Engineer: This site on a DUF5666 domain-containing protein from Nitrospirota mixes greasy strand residues with histidines and charged side chains. How does a nanobody cover the former while satisfying the latter?

The target is: MVSRLLLLTCFLISTTASAQDGGRHVLGTVTAIDEKHIEVRTPKGAAVSVKLTKQARFKDKDNPRSTEPPAVGDRVIIEATKENKILIAREVHYSSAAKKALLAAP

The starting nanobody is: QVQLQESGGGLVQAGGSLTLSCAVSGLTSSIIANGWFRQAPGKEREFVAAIFEILDLTYYTDSVKGRFTISRDNAKNTVFLQMNSLKPEDTAVYYCAARPKPDVFNPGNEGDYQYWGQGTQVTVSS

Co-folded model of the target and the binder:
Amino acid sequence: MVSRLLLLTCFLISTTASAQDGGRHVLGTVTAIDEKHIEVRTPKGAAVSVKLTKQARFKDKDNPRSTEPPAVGDRVIIEATKENKILIAREVHYSSAAKKALLAAP
Amino acid sequence: QVQLQESGGGLVQAGGSLTLSCAVSGLTSSIIANGWFRQAPGKEREFVAAIFEILDLTYYTDSVKGRFTISRDNAKNTVFLQMNSLKPEDTAVYYCAARPKPDVFNPGNEGDYQYWGQGTQVTVSS
Repeated sequence: MVSRLLLLTCFLISTTASAQDGGRHVLGTVTAIDEKHIEVRTPKGAAVSVKLTKQARFKDKDNPRSTEPPAVGDRVIIEATKENKILIAREVHYSSAAKKALLAAP
Repeated sequence: QVQLQESGGGLVQAGGSLTLSCAVSGLTSSIIANGWFRQAPGKEREFVAAIFEILDLTYYTDSVKGRFTISRDNAKNTVFLQMNSLKPEDTAVYYCAARPKPDVFNPGNEGDYQYWGQGTQVTVSS
């Protein structure tokens, strides 16, 4: 059967995901989260509060289809914008599989 | 206290591939992000790719998405840039960079990186 060149062309287009790169990022461990804010402790020990809106997206590395937010104790990277001196989350990246190791740490 | 040394640059034909390496030495445990930047003749240095220590989260400038892959080997303290489907416009000096622990960080802003290598030349011929 002839399934020649057509398959290769379609595959290349589908592998490119649109992602926003760059921009402001807040790194840390979640200390508090509710519907309006996520608070993190940064690697330097500072407390940073980031506003959550309905537009915020939650990305669990271990469950890509999930929209669940992270829990207290999760390590996160928050892609944020700054408007009127307030940080606003665009995307919050975390790993649900790694949280058990973080909770067990002294 | 952190030193970076790039290698793997050279001359390659359009459509070809190269792998750049960045050896990281010194106080490496403090580094939370690594990046690659490039500077073509007569142009400002521009962001190419970055990788974070946590989650291995990566970022790319639009012109290299799908062609370049940044990765990190923690056991060897080495950061890599795999460059595929190279184009003449990818010709530049490529620099690796590192950022120690920040409160807030913009991986695309060269001013947010503290340590820099000396650069390696990549030339893509048509």

Analyst: Structures and binding effects here are all computed, not measured. Numbering runs sequentially along each chain, without an antibody scheme. The binder's CDR2 initially covers target Leu27, Ile77 and His93, while CDR3 pairs backbone to backbone with target His25.

Engineer: What happens with Thr58Glu and Asp103His?

Analyst: The variant ranks far lower, with no reliable pose. Binder Thr58 has no steady contact, whereas Asp103 hydrogen-bonds to target Thr42 and rests against Lys44. Losing an acid beside that lysine may hurt, but the swaps aren't separated.

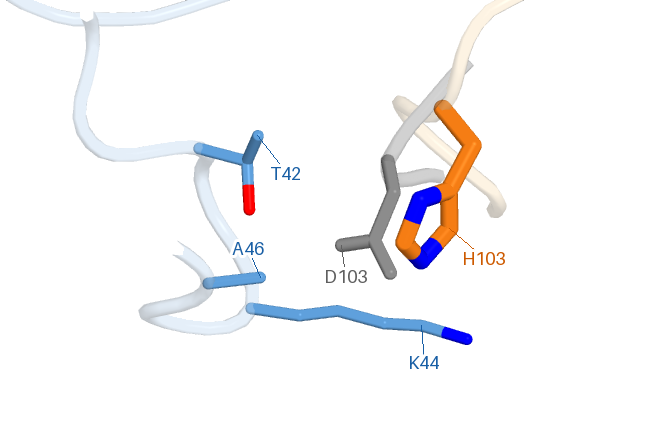
Asp103His is overlaid on the starting pose near target Thr42 and Lys44, with the old side chain gray, the new orange and target residues blue. Dashes in these pictures mark polar contacts in a single prediction; the text follows the consensus of the predictions, so the two can differ.

Engineer: And Glu53Val with Asn106Thr?

Analyst: The ranking is essentially unchanged, so the start remains the current lead. Val53 gives up the salt bridge to target Arg75. Thr106 loses asparagine's hydrogen bond to the target's Gly23 backbone but touches Gly23 and Asp21. Both bonds seem dispensable, unless the swaps offset each other.

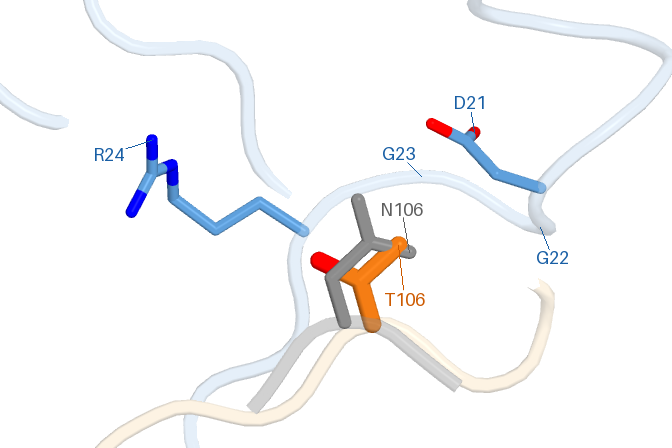
Asn106Thr is shown beside target Asp21 and Gly23.

Engineer: What about Asn106Leu?

Analyst: It is expected to be a much weaker binder, and has no dependable pose. Leucine's greasy branch probably suits the polar backbone around target Gly23 poorly.

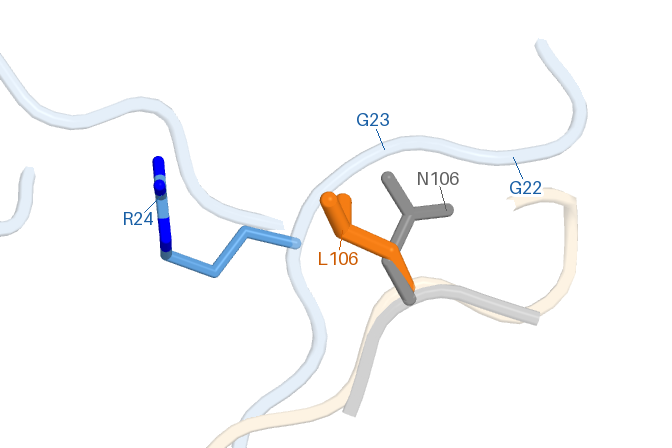
Asn106Leu is overlaid on the starting pose near target Gly23.

Engineer: How do Leu55Gln, Tyr59Val and Asp103Asn fare?

Analyst: They rank far lower, without a settled pose. Binder Leu55 normally lies against target Ile77, His93 and Tyr94, and Tyr59 hydrogen-bonds to target His25 and Glu79. The variant makes the leucine polar, removes the tyrosine and neutralizes Asp103, and any of these could be responsible.

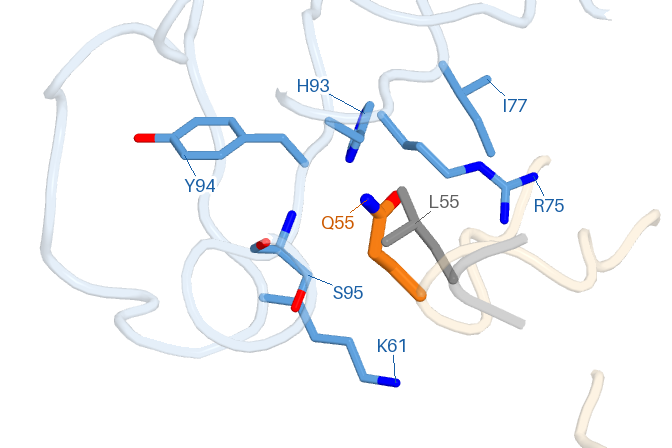
Leu55Gln is shown near target Ile77, His93 and Tyr94.

Engineer: What do Ile54Phe, Lys101Asn and Val104Thr do?

Analyst: This variant is expected to be a much stronger binder and becomes the current lead. Phe54 adds target Val76 to isoleucine's contacts with Arg75 and Ile77. Asn101 still touches target Pro43, while Thr104 only grazes Arg24 and Val26, where valine sat snugly. Broader packing or less positive charge near target Lys44 could help, but no swap is isolated.

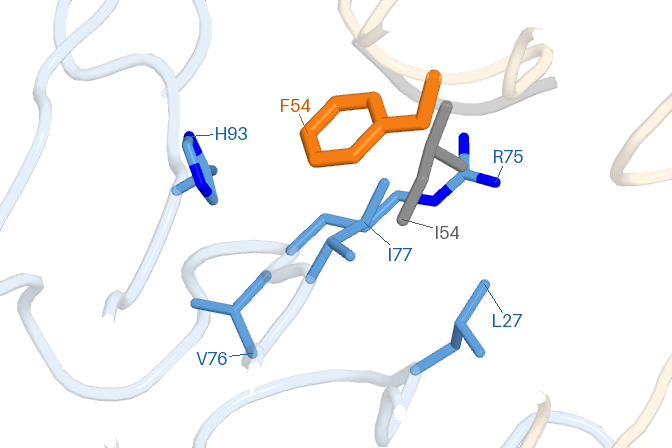
Ile54Phe is shown against target Arg75, Val76 and Ile77.

Engineer: From there, Phe54Leu and Leu57Met?

Analyst: That ranks lower. Leu54 keeps phenylalanine's neighbors, and Met57 still meets target Ile77 and His93, so those contacts explain little. Farther away, binder Phe105 loses a backbone hydrogen bond to target His25.

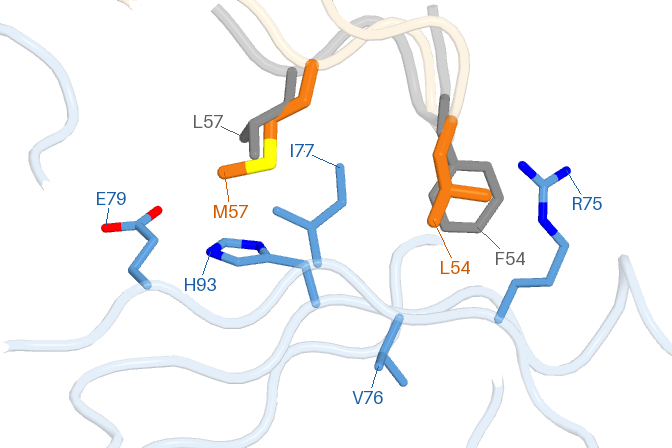
Phe54Leu and Leu57Met are shown near target Val76, Ile77 and His93.

Engineer: What about Glu53Asp, Phe54Val and Asp103Ser?

Analyst: A much weaker binder is expected, and no convincing pose emerges. The swaps shorten the acid reaching target Arg75, remove the ring over Ile77 and take away the charge beside Lys44. Their shares are unknown.

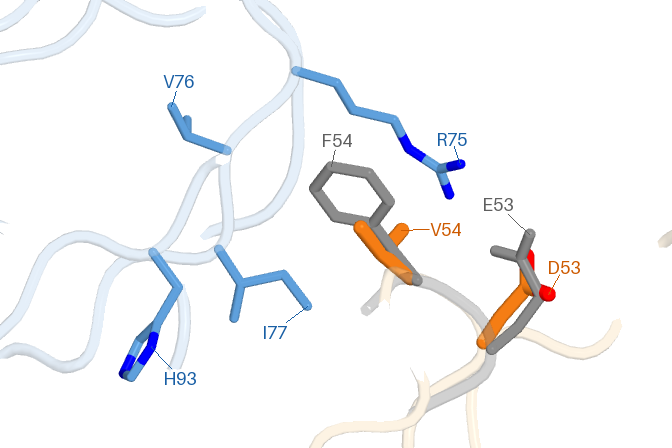
Phe54Val and Glu53Asp are overlaid on the lead's pose near target Arg75 and Ile77.

Engineer: And Phe52Ala?

Analyst: It ranks far lower. The phenyl ring spans target His25, Leu27 and Ile77, whereas alanine just brushes Ile77. Binder Tyr59 and Phe105 also each lose a hydrogen bond to His25, suggesting that the ring supports its neighbors.

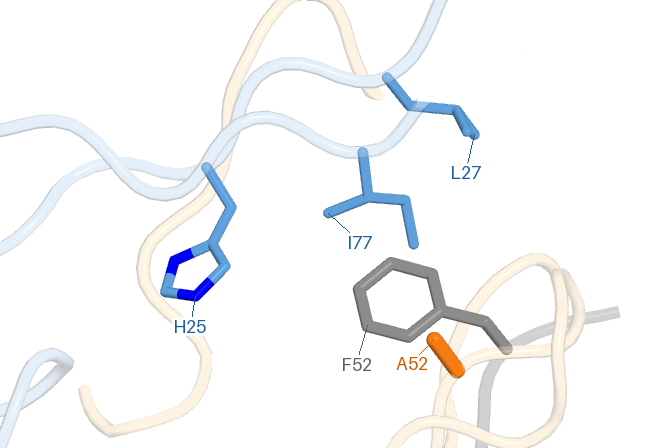
Phe52Ala is shown facing target His25, Leu27 and Ile77.

Engineer: How does Phe54Tyr compare?

Analyst: It is expected to be a stronger binder and takes over as the current lead. Tyrosine keeps the ring's packing, adds target Tyr94 and hydrogen-bonds to the backbone of target Arg75 and Ser95. Its hydroxyl apparently satisfies polar groups at the edge of the greasy patch.

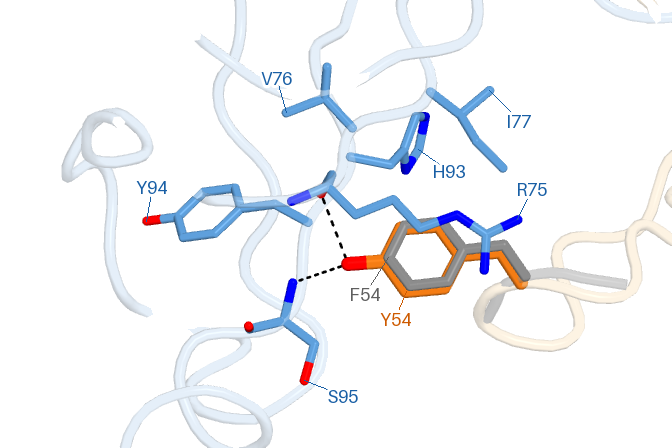
Phe54Tyr is shown among target Arg75, Tyr94 and Ser95.

Engineer: What does Asn106Gly do?

Analyst: The ranking drops sharply. Asparagine rests on target Gly23, while glycine scarcely reaches Gly23 or Arg24. Removing the side chain may leave a gap and loosen CDR3.

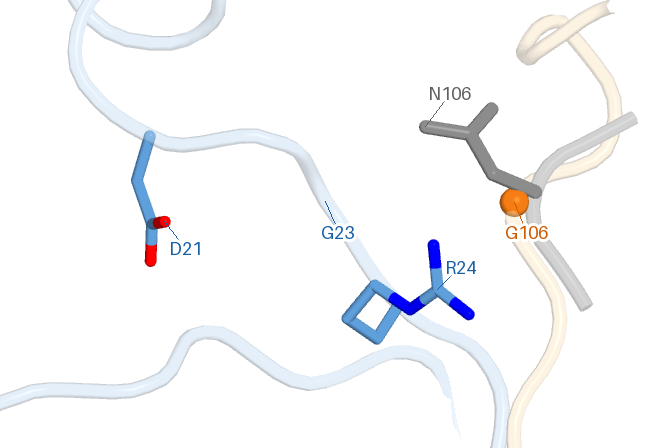
Asn106Gly is shown beside target Gly23 and Arg24.

Engineer: And Leu55Ala, Tyr59Phe and Asn101Val?

Analyst: Together they rank far lower, leaving no trustworthy pose. Alanine cannot fill leucine's place against target His93 and Tyr94, and phenylalanine lacks the hydroxyl that bonds to target His25 and Glu79. Binder Asn101 makes only slight contact, so the other swaps are likelier causes, though that is unproven.

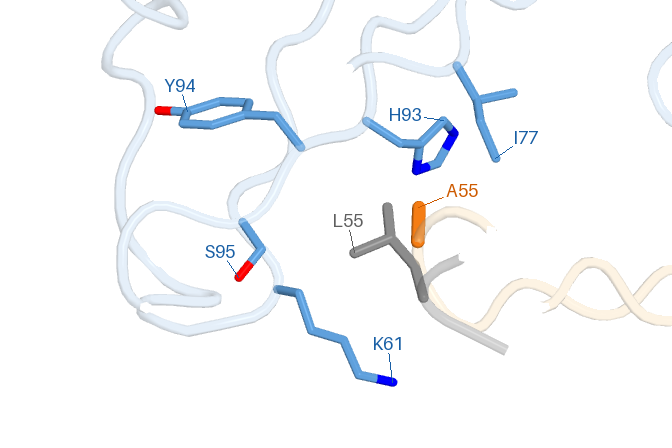
Leu55Ala is overlaid on the lead's pose near target His93 and Tyr94.

Engineer: What about Asn106Thr alone?

Analyst: It ranks about level, and the current lead stays. Threonine keeps the contact with target Gly23 and adds Asp21. Binder Gly108 gains a backbone hydrogen bond to Asp21, while Phe47 and Tyr59 lose touch with it, perhaps an even trade.

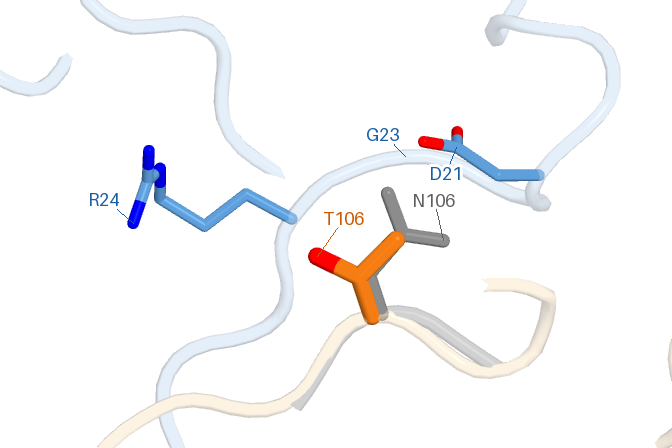
Asn106Thr is shown near target Asp21, Gly23 and Arg24.

Engineer: How about Leu57Thr, Asn106Lys and Pro107Lys?

Analyst: The variant is expected to be a far weaker binder, with no credible pose. Threonine offers less greasy surface to target Ile77 and His93. The lysines bring positive charge near target Arg24, and one replaces the rigid proline lying on His25. Each could contribute.

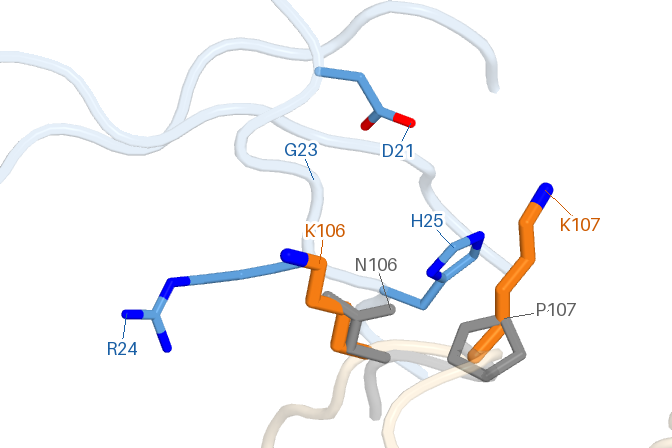
Pro107Lys and Asn106Lys are overlaid near target Arg24 and His25.

Engineer: And Tyr54Ile, Thr104Val and Asn106Asp?

Analyst: These rank much lower. Ile54 loses tyrosine's hydrogen bonds and its contacts with target Val76 and Tyr94. Val104 touches target Arg24 as well as Val26, and Asp106 stays on Gly23. Position 54 shows the clearest loss, but the other swaps may matter too.

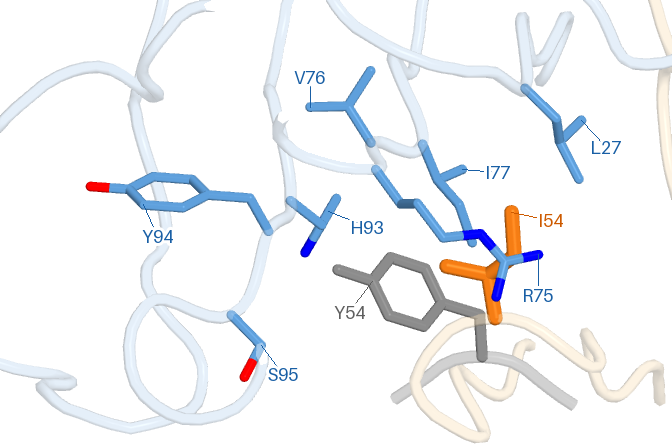
Tyr54Ile is shown near target Arg75, Val76, Tyr94 and Ser95.

Engineer: What comes of Phe52Tyr and Asp112Glu?

Analyst: The pair ranks higher and becomes the current lead. Tyr52 keeps the ring's packing and hydrogen-bonds to target His25, while binder Tyr59 loses its bond there. Asp112 has no steady contact, but the longer glutamate forms a salt bridge with target Arg24, to which binder Thr104 now hydrogen-bonds. Either swap could supply the gain.

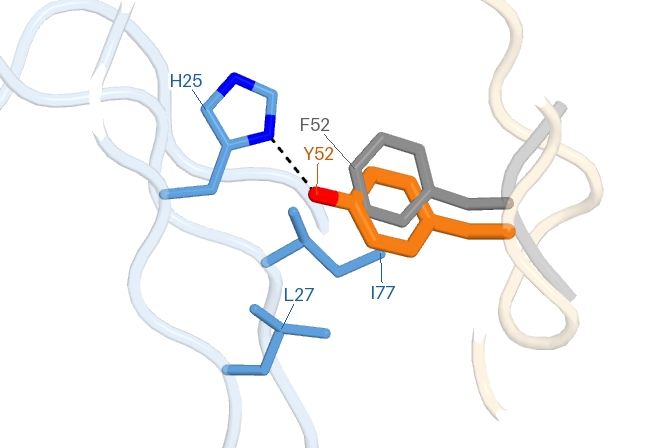
Phe52Tyr is shown against target His25, Leu27 and Ile77.

Engineer: And Glu112Arg?

Analyst: It is expected to be a much weaker binder. The salt bridge to target Arg24 disappears, as does binder Thr104's hold on that residue. Arg112 finds no steady partner, plausibly because like charges repel.

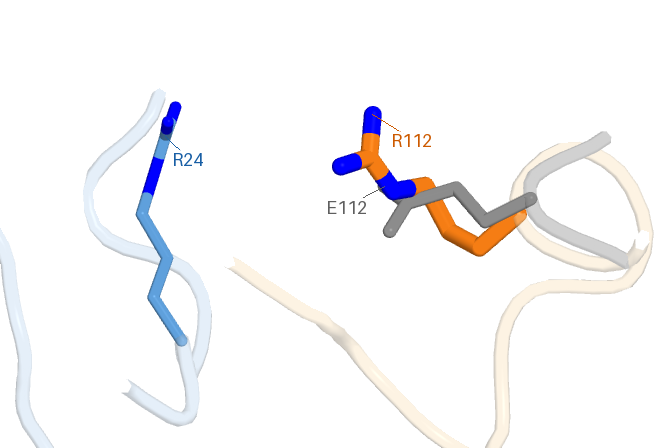
Glu112Arg is shown with target Arg24.

Engineer: Which design is best overall?

Analyst: The one carrying Phe52Tyr, Ile54Tyr, Lys101Asn, Val104Thr and Asp112Glu. It ranks far above the start, with a confidently predicted interface.

Its sequence is: QVQLQESGGGLVQAGGSLTLSCAVSGLTSSIIANGWFRQAPGKEREFVAAIYEYLDLTYYTDSVKGRFTISRDNAKNTVFLQMNSLKPEDTAVYYCAARPNPDTFNPGNEGEYQYWGQGTQVTVSS

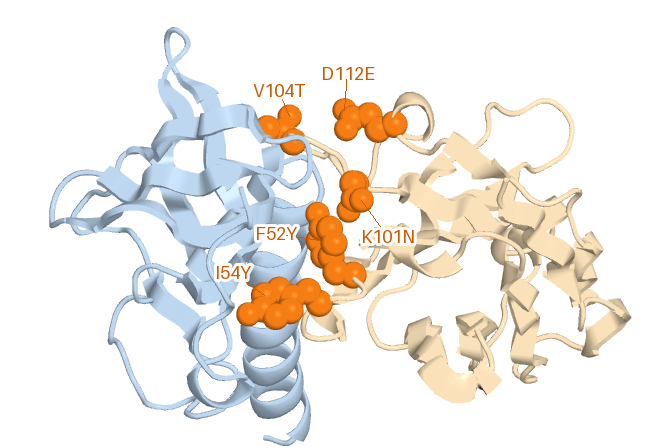
The final complex shows the target in pale blue, the binder in pale orange and changed side chains as orange spheres.

Engineer: So what does this target want?

Analyst: The predictions favor aromatic rings at binder positions 52 and 54, covering target Leu27 and Ile77. Tyrosine is preferred at 54, where it reaches the target backbone, and fits at 52, beside target His25. Binder 112 suits a glutamate facing target Arg24, and 106 a compact, neutral, polar residue such as asparagine or threonine.

The predictions also favor keeping the binder's Leu55, Leu57, Tyr59, Asp103 and Pro107, though that evidence comes only from combined swaps. Binder Phe105's backbone pairing with target His25 persists in each lead. They disfavor stripping the ring from 52, placing leucine or glycine at 106, and pointing a positive charge at target Arg24.